The target is an alkyl transferase from a conifer, or possibly one domain of it: MEITAKRSGCWLWLWLSWVFTAIQNSCRQIMVCILRAGPIPRHIAIIMDGNRRFAQRRSMEKKAGHEFGAESLMQTLRNCYEMGVDCVTVYAFSIDNFKRSREEVDALMDLMQHKLEALLDKESLVNQAGIRVRLLGNLELLPERVRHAAEKVMVRTMSNSKAILNVCVAYTSTEEIVHAVQGACQGVLGFESVNRREIETEDIESHLYTAGCPDPDLLIRTSGESRLSNFLLWQSGFCYLHACGVLWPEFSFRHLFLAVLGYQRACSYINQGQKHKSLKGLSSPL

We start from this 64-residue helical minibinder: DDDDSEIEEQVVRIFAKKIKKIEKNSEEQAQMLLSVLIFVLFEGDDDGNDSISRLVEEVKELLR

Structure prediction before any mutation:
Amino acid sequence: MEITAKRSGCWLWLWLSWVFTAIQNSCRQIMVCILRAGPIPRHIAIIMDGNRRFAQRRSMEKKAGHEFGAESLMQTLRNCYEMGVDCVTVYAFSIDNFKRSREEVDALMDLMQHKLEALLDKESLVNQAGIRVRLLGNLELLPERVRHAAEKVMVRTMSNSKAILNVCVAYTSTEEIVHAVQGACQGVLGFESVNRREIETEDIESHLYTAGCPDPDLLIRTSGESRLSNFLLWQSGFCYLHACGVLWPEFSFRHLFLAVLGYQRACSYINQGQKHKSLKGLSSPL
Amino acid sequence: DDDDSEIEEQVVRIFAKKIKKIEKNSEEQAQMLLSVLIFVLFEGDDDGNDSISRLVEEVKELLR
């Protein structure tokens, strides 16, 4: 109270801070509106690479790097659903990640359980935004505590219809496809041989873990890597691949904006490529 | 026996269609799917690079 000049400066700083925050929020909303004037990818797939390198570069434990990565994911999900993305699929834990040290695997399983249980909260993003959560992969490979939390989340969000979040855990595209072929074959083998119908592409596709979602339109991979790493190999044949140079914990709205803008620029080429491929099919035997 | 051969042929045909659609966009992804097909046909058995190499070449020729 005896800091009248400081109070005047304090109120001015508080007001300037509030104005800057409002301007930043308005700029982000304008950028979202700009994107929404063009085609929005219905389904974004994300390979969240670089958490371990982020921790290493900042001389922190791997656990902390994965925690920063989880926060980056939550911010990215909010931005995706705000701009009108219908489905987001994230590569959270591959089957091959079980080869990491027991300490790191246990830490990732604890983090995953904690984040899944947090989604059950009434104030969570998924409950407020009406997001259906699906855990995709060989869930029997997960510790019971994680599998139980996953099943609770899937049941509690099953009736949500505004958007979908697919979380690939204990997943590889190889295992998914093997599982889908086995399911398609079992469905046909249940008939008598006289009445057996042939297996079709749709039989395999209906048994993929991703069944019920369209194929991804945009696939983002961070950490400067452009390879697919056994992720959505069946589903991603015509998606726009966006390789981003930053590590996943550093991925922000501006990186998402550039990825979606790149998709929009490529959107007509993808369609023209499909038309051009059809025309080439008519003339290519020569 | 005959049922197994017929089912395998159906699966190979489906993968061939998928791989041909994808290879124009990504040859790497097409090769990865071909590796998955080989894995599917042998039910995950990795019984030798020579056996797998011959089958990969046969499948590639079939897909041409």

The target's site combines a greasy helical face, including Ile177, Val178 and Val181, with a charged loop from Arg196 to Glu200 and a stretch from Arg227 to Leu241 containing Trp234. The binder's first two helices lie against it. Residues numbered up to 64 are the binder's, and higher numbers are the target's. All structures and binding effects here come from computation, with nothing measured. Each variant is compared with the parent sequence, the best design so far.

## Variant 1

We begin with Val11→Leu + Ile14→Val. Val11 touches Val181, while Ile14 rests against residues 199 to 201, Ile204 and Trp234.

Computed binding goes up, and this becomes the parent sequence. Leu11 reaches Ile199 as well as Val181, and Val14 gives up Trp234. Growing one side chain while trimming its neighbor may fit the hydrophobic surface better.

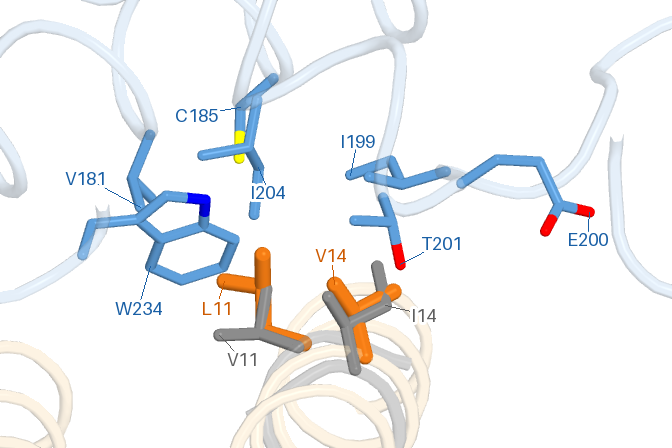
Val11→Leu and Ile14→Val near Val181, Ile199 and Trp234, with old side chains gray, new ones orange and target residues blue. Dashes in these pictures mark polar contacts in a single prediction; the text follows the consensus of the predictions, so the two can differ.

## Variant 2

Next comes Ile7→Thr + Gln29→Glu. Ile7 leans on Leu189; Gln29 touches Leu228 and hydrogen-bonds to the Ser236 backbone.

Computed binding goes down sharply, and no reliable placement emerges. Threonine offers less hydrophobic surface, and glutamate cannot donate a side-chain hydrogen bond, so either could be responsible.

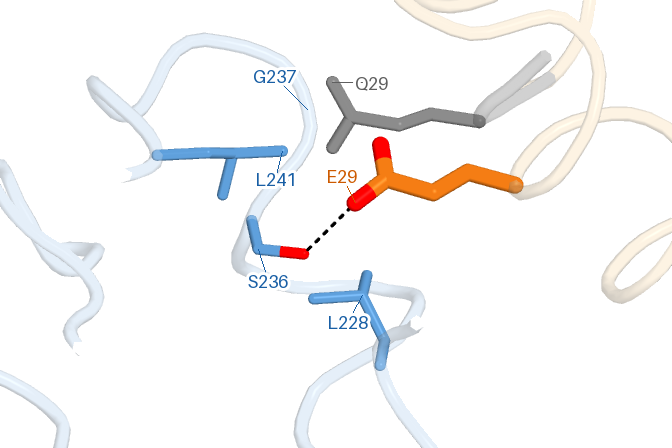
Gln29→Glu beside Leu228 and Ser236.

## Variant 3

Now take Asn25→Gly + Gln29→Glu. Asn25 bonds to the Gly237 backbone and touches Phe238, and Gln29 again starts against Leu228 and Ser236.

Here computed binding goes down. Gly25 holds no steady contact, and Glu29 lies against Leu228 and Leu233 without the Ser236 bond. Losing both backbone attachments is a plausible cause.

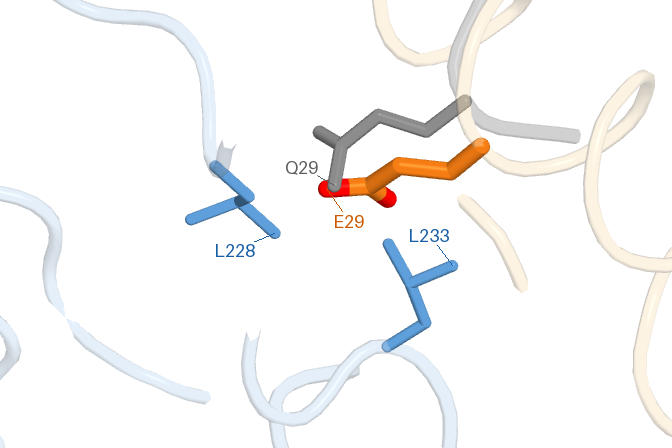
Gln29→Glu near Leu228 and Leu233, with the old binder laid onto the new pose.

## Variant 4

In Lys21→Arg + Ile22→Glu, the original residues touch Phe238 and Gly237, respectively.

The pair sends computed binding down. Both contacts survive and Glu22 adds Phe238, but binder Lys18 loses its salt bridge to Glu205. An acid may be poorly suited to these uncharged neighbors.

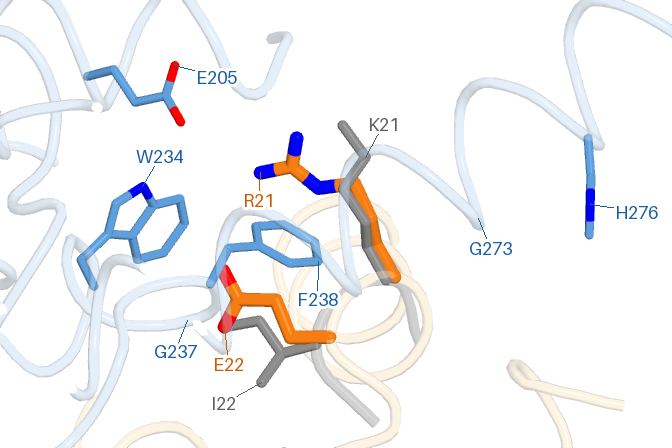
Lys21→Arg and Ile22→Glu around Gly237 and Phe238.

## Variant 5

Consider Asp3→Gln + Leu11→Tyr + Met32→Thr + Leu37→Trp. Asp3 pairs with Arg196. Leu11 touches Val181 and Ile199, Met32 touches Leu228 and Leu233, and Leu37 touches Ile177 and Trp234.

Computed binding goes far down, with the binder's position left uncertain. Two large rings may crowd the interface, though we cannot separate the four mutations.

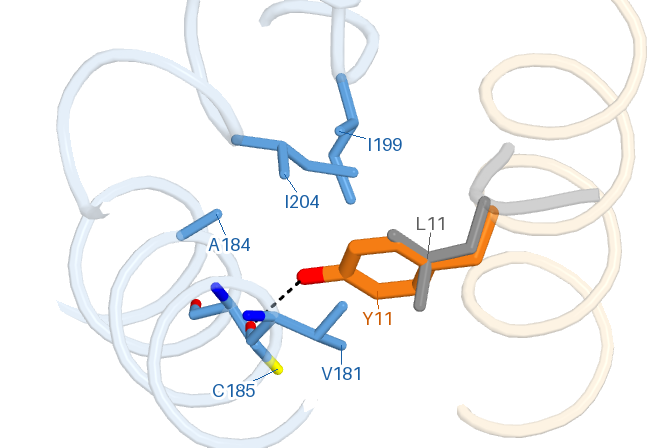
Leu11→Tyr among Val181, Cys185 and Ile199.

## Variant 6

With Ile22→Phe + Phe39→Leu, we alter residues that meet Gly237 and Thr174, respectively.

We see computed binding go down. Phe22 finds no additional partner, and Leu39 only grazes Thr174 and Val178. Asn25 also loses its Gly237 bond, so looser attachment at both ends may be the cost.

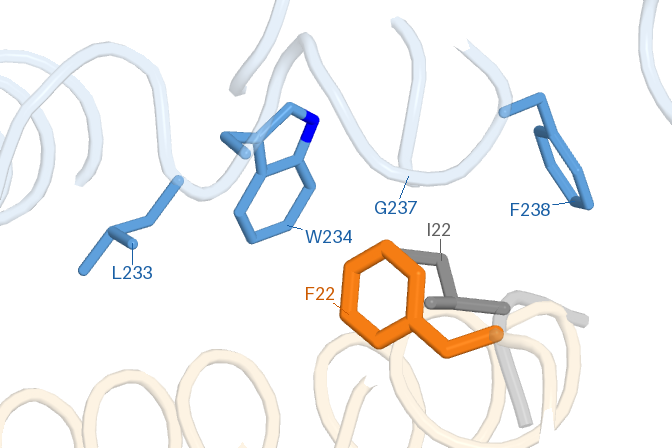
Ile22→Phe near Gly237 and Phe238.

## Variant 7

Next is Gln10→Lys + Asn25→Tyr. Gln10 touches Glu198 and bonds to the Ile199 backbone; Asn25 bonds to Gly237 and touches Phe238.

Down goes computed binding, by a wide margin, and there is no trustworthy pose to inspect. The replacements may disrupt both backbone hydrogen bonds.

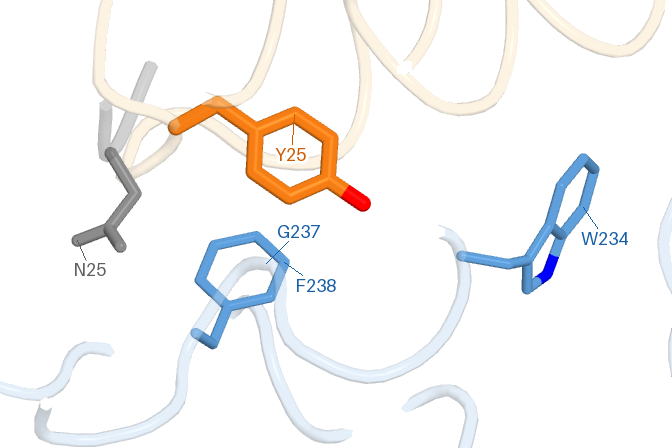
Asn25→Tyr near Gly237 and Phe238, with the variant laid onto the earlier pose.

## Variant 8

Now try Gln10→Ser + Lys21→Glu + Glu27→Leu + Val59→Leu. Gln10 meets Glu198 and Ile199, Lys21 meets Phe238, and the other two have no steady target partner.

Computed binding stays about level, so the parent sequence stands. Ser10 preserves the Ile199 backbone bond, Glu21 still touches Phe238, and neither new leucine engages the target. Position 10 may need that bond more than a particular length.

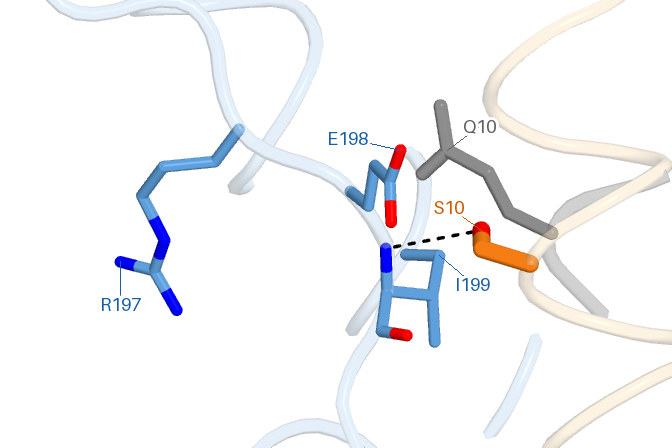
Gln10→Ser beside Glu198 and Ile199.

## Variant 9

Here we have Asn25→Gln + Val36→Ile + Val40→Ile + Leu55→Gln. Asn25 meets Gly237 and Phe238. Val36 touches Thr174 and Leu233, Val40 touches Ile177 and Val178, and Leu55 has no steady target contact.

Computed binding goes up, and we carry all four forward. Ile36 now covers Thr174 and Ile177, and Ile40 covers Val178 and Val181. Gln25 keeps only Phe238, and Gln55 stays off the target. The isoleucines' extra carbons may fill space along the target helix.

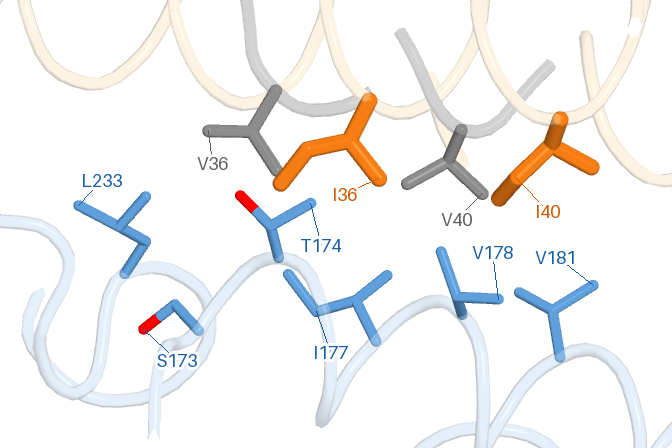
Val36→Ile and Val40→Ile along Thr174, Ile177, Val178 and Val181.

## Variant 10

Take Lys21→Glu + Gln29→Trp. Lys21 touches Phe238, while Gln29 touches Leu228 and Leu233 and hydrogen-bonds to Leu233 and Ser236.

This sends computed binding up, giving a new parent sequence. Trp29 spreads across Leu228, Leu233, Ser236 and Leu241, and Glu21 adds Gly237. Gln25 gains a Ser236 backbone bond, and Lys18 regains Glu205. A broad ring among three leucines is an appealing explanation, although it is never tested alone.

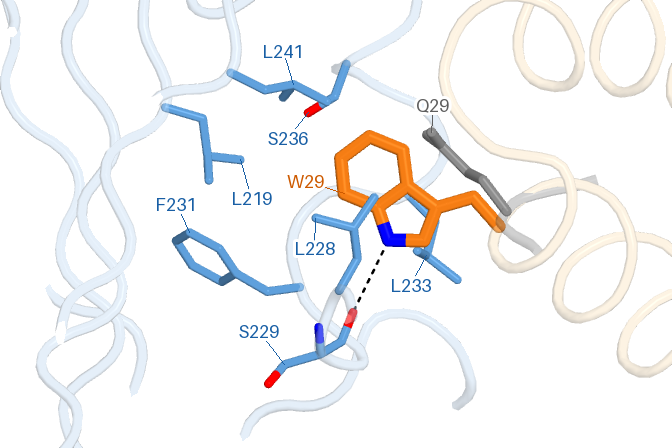
Gln29→Trp among Leu228, Leu233, Ser236 and Leu241.

## Variant 11

We move to Asp3→Arg + Ile36→Phe + Leu62→Met + Leu63→Arg. Asp3 pairs with Arg196, Ile36 touches Thr174 and Ile177, and neither leucine holds a target contact.

Computed binding goes down steeply. Arg3 trades the salt bridge for Leu189, Phe36 adds Val178, and positions 62 and 63 remain unengaged. The Lys18–Glu205 and Gln25–Ser236 links disappear, perhaps because the bulky ring shifts the binder.

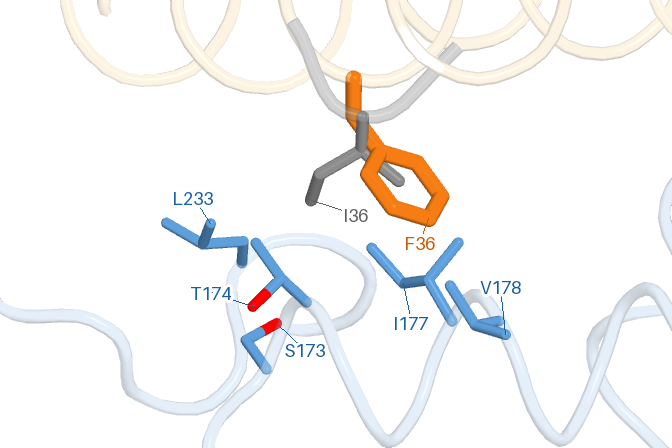
Ile36→Phe against Thr174, Ile177 and Val178.

## Variant 12

In Leu11→Lys + Arg13→Gln, we replace the partner of Val181 and Ile199, and the residue forming a salt bridge with Glu198.

Computed binding goes a long way down, without a dependable pose. Putting a charge into a greasy patch while removing an ion pair is probably costly.

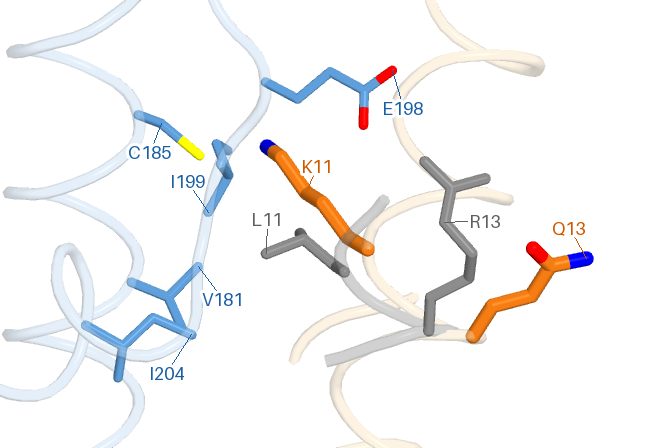
Leu11→Lys and Arg13→Gln near Val181, Glu198 and Ile199, with the variant laid onto the earlier pose.

## Variant 13

Next we have Glu21→Phe + Ile36→Asn. Glu21 touches Gly237 and Phe238; Ile36 touches Thr174 and Ile177.

The result is that computed binding goes down heavily. Phe21 keeps only Phe238, and Asn36 hydrogen-bonds to Thr174 but leaves Ile177. One polar bond may be poor payment for lost hydrophobic packing.

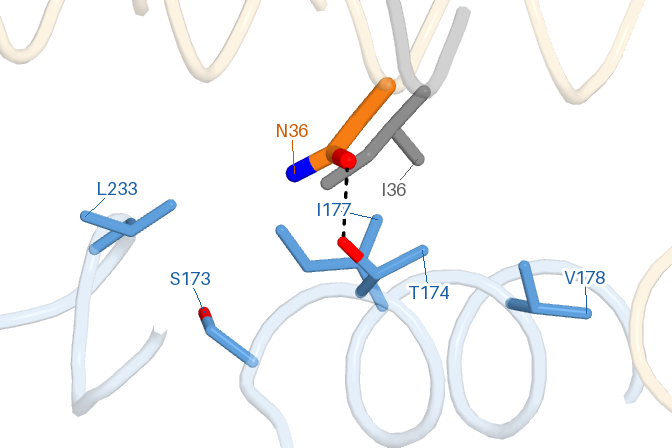
Ile36→Asn beside Thr174 and Ile177.

## Variant 14

Now comes Leu11→Ile + Arg13→Lys + Glu21→Tyr + Leu62→Tyr. Leu11 meets Val181 and Ile199, Arg13 pairs with Glu198, Glu21 meets Gly237 and Phe238, and Leu62 has no steady target partner.

Computed binding goes down. Ile11 swaps Ile199 for Cys185, and Lys13 lets go of Glu198. Tyr21 keeps both neighbors, and Tyr62 gains none. Even conservative mutations change shape and reach, which may matter here.

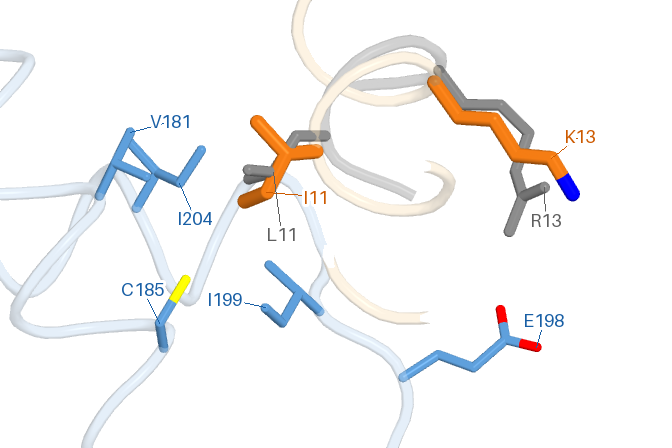
Leu11→Ile and Arg13→Lys near Cys185, Glu198 and Ile199.

## Variant 15

Consider Glu21→Asp + Gln25→His + Gln55→His + Leu62→Phe. Glu21 touches Gly237 and Phe238, while Gln25 touches Gly237 and bonds to the backbone of Ser236 and Cys239. The other two hold no target contact.

These take computed binding down. Asp21 loses its partners, His25 merely touches Phe238, and positions 55 and 62 stay unengaged. The longer originals probably reach this loop more easily.

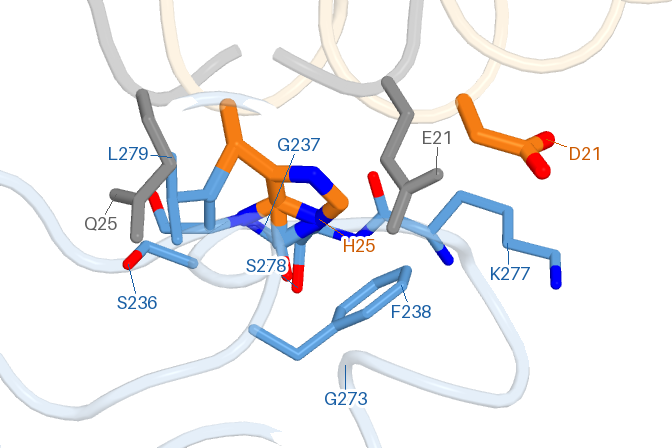
Glu21→Asp and Gln25→His near Ser236, Gly237 and Phe238.

## Variant 16

Here is Asp1→Ser + Asp2→Pro + Asp3→Val + Ile22→Leu. Of the aspartates, only Asp3 has a steady partner, Arg196. Ile22 just brushes Leu233, Trp234, Ser236 and Gly237.

Up goes computed binding, and this becomes the parent sequence. Leu22 settles against Leu233, and binder Leu33 gains Leu233 and Trp234. Ser1 and Pro2 stay off the target, and Val3 only skims Leu189 and Arg196. Tighter packing may outweigh the lost salt bridge, though the altered helix start could contribute.

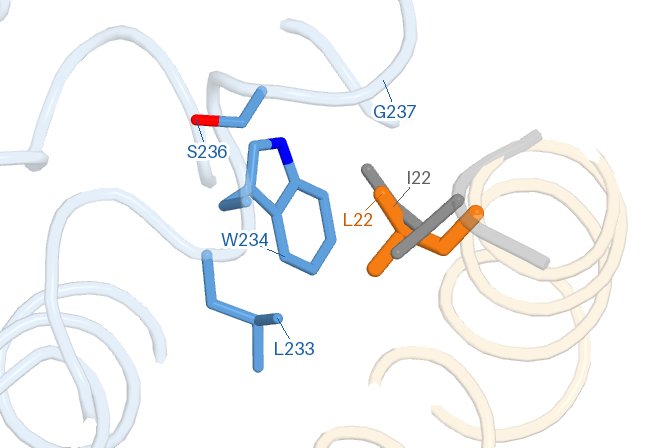
Ile22→Leu beside Leu233 and Trp234.

## Variant 17

Take Lys24→Tyr + Gln25→Lys + Ile36→Gln + Phe39→Tyr. Lys24 touches Lys280, and Gln25 bonds to the backbone of Ser236, Gly237 and Cys239. Ile36 touches Thr174 and Ile177, and Phe39 touches Val178.

Computed binding goes down markedly. Tyr24 moves to Phe238, and Lys25 touches Leu241 but keeps only the Cys239 bond. Gln36 retains its neighbors and bonds to Thr174, while Tyr39 disengages. Added polarity on the greasy face and a weaker hold on the loop may both hurt.

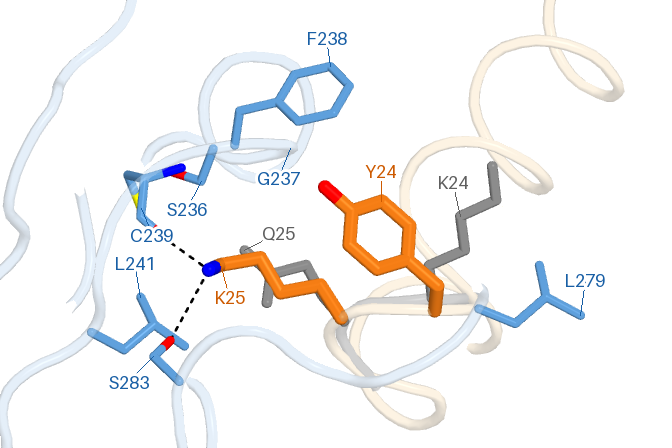
Lys24→Tyr and Gln25→Lys near Ser236, Phe238 and Cys239.

## What the target wants

The overall best is variant 16, which accumulates the mutations of variants 1, 9 and 10: SPVDSEIEEQLVRVFAKKIKELEKQSEEWAQMLLSILIFILFEGDDDGNDSISRQVEEVKELLR

Its computed binding is far above the start's, and its interface is confidently modelled.

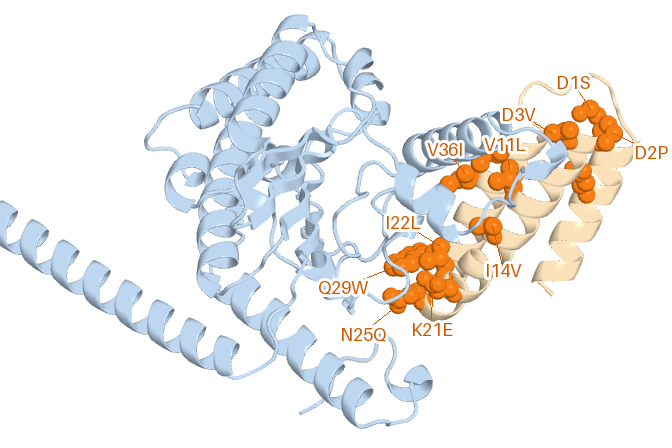
The final complex, with the target pale blue, the binder pale orange and side chains that differ from the start as orange spheres.

Since mutations always came in groups, individual preferences remain inferences. The predictions favor a continuous hydrophobic face. Binder Ile7, Leu11, Val14 and Phe15 run from the target's Leu189 past Val181 and Ile199 to Trp234. Leu22, Trp29, Met32 and Leu33 surround Leu233, with the broad Trp29 ring reaching Leu228 and Leu241. Ile36, Phe39 and Ile40 cover the helix from Thr174 to Val181.

Around that face, they favor polar side chains with the right reach: a hydrogen-bonding residue at position 10 for the Ile199 backbone, Arg13 for Glu198, Lys18 for Glu205 and the Trp234 backbone, and Gln25 for the loop from Ser236 to Cys239. Glutamate suits position 21 beside Phe238, and the salt bridge to Arg196 appears dispensable.

The predictions argue against charge or an aromatic ring at position 11, acids at 22 and 29, polar or aromatic residues at 36, and replacements for Gln25 that give up its backbone bonds.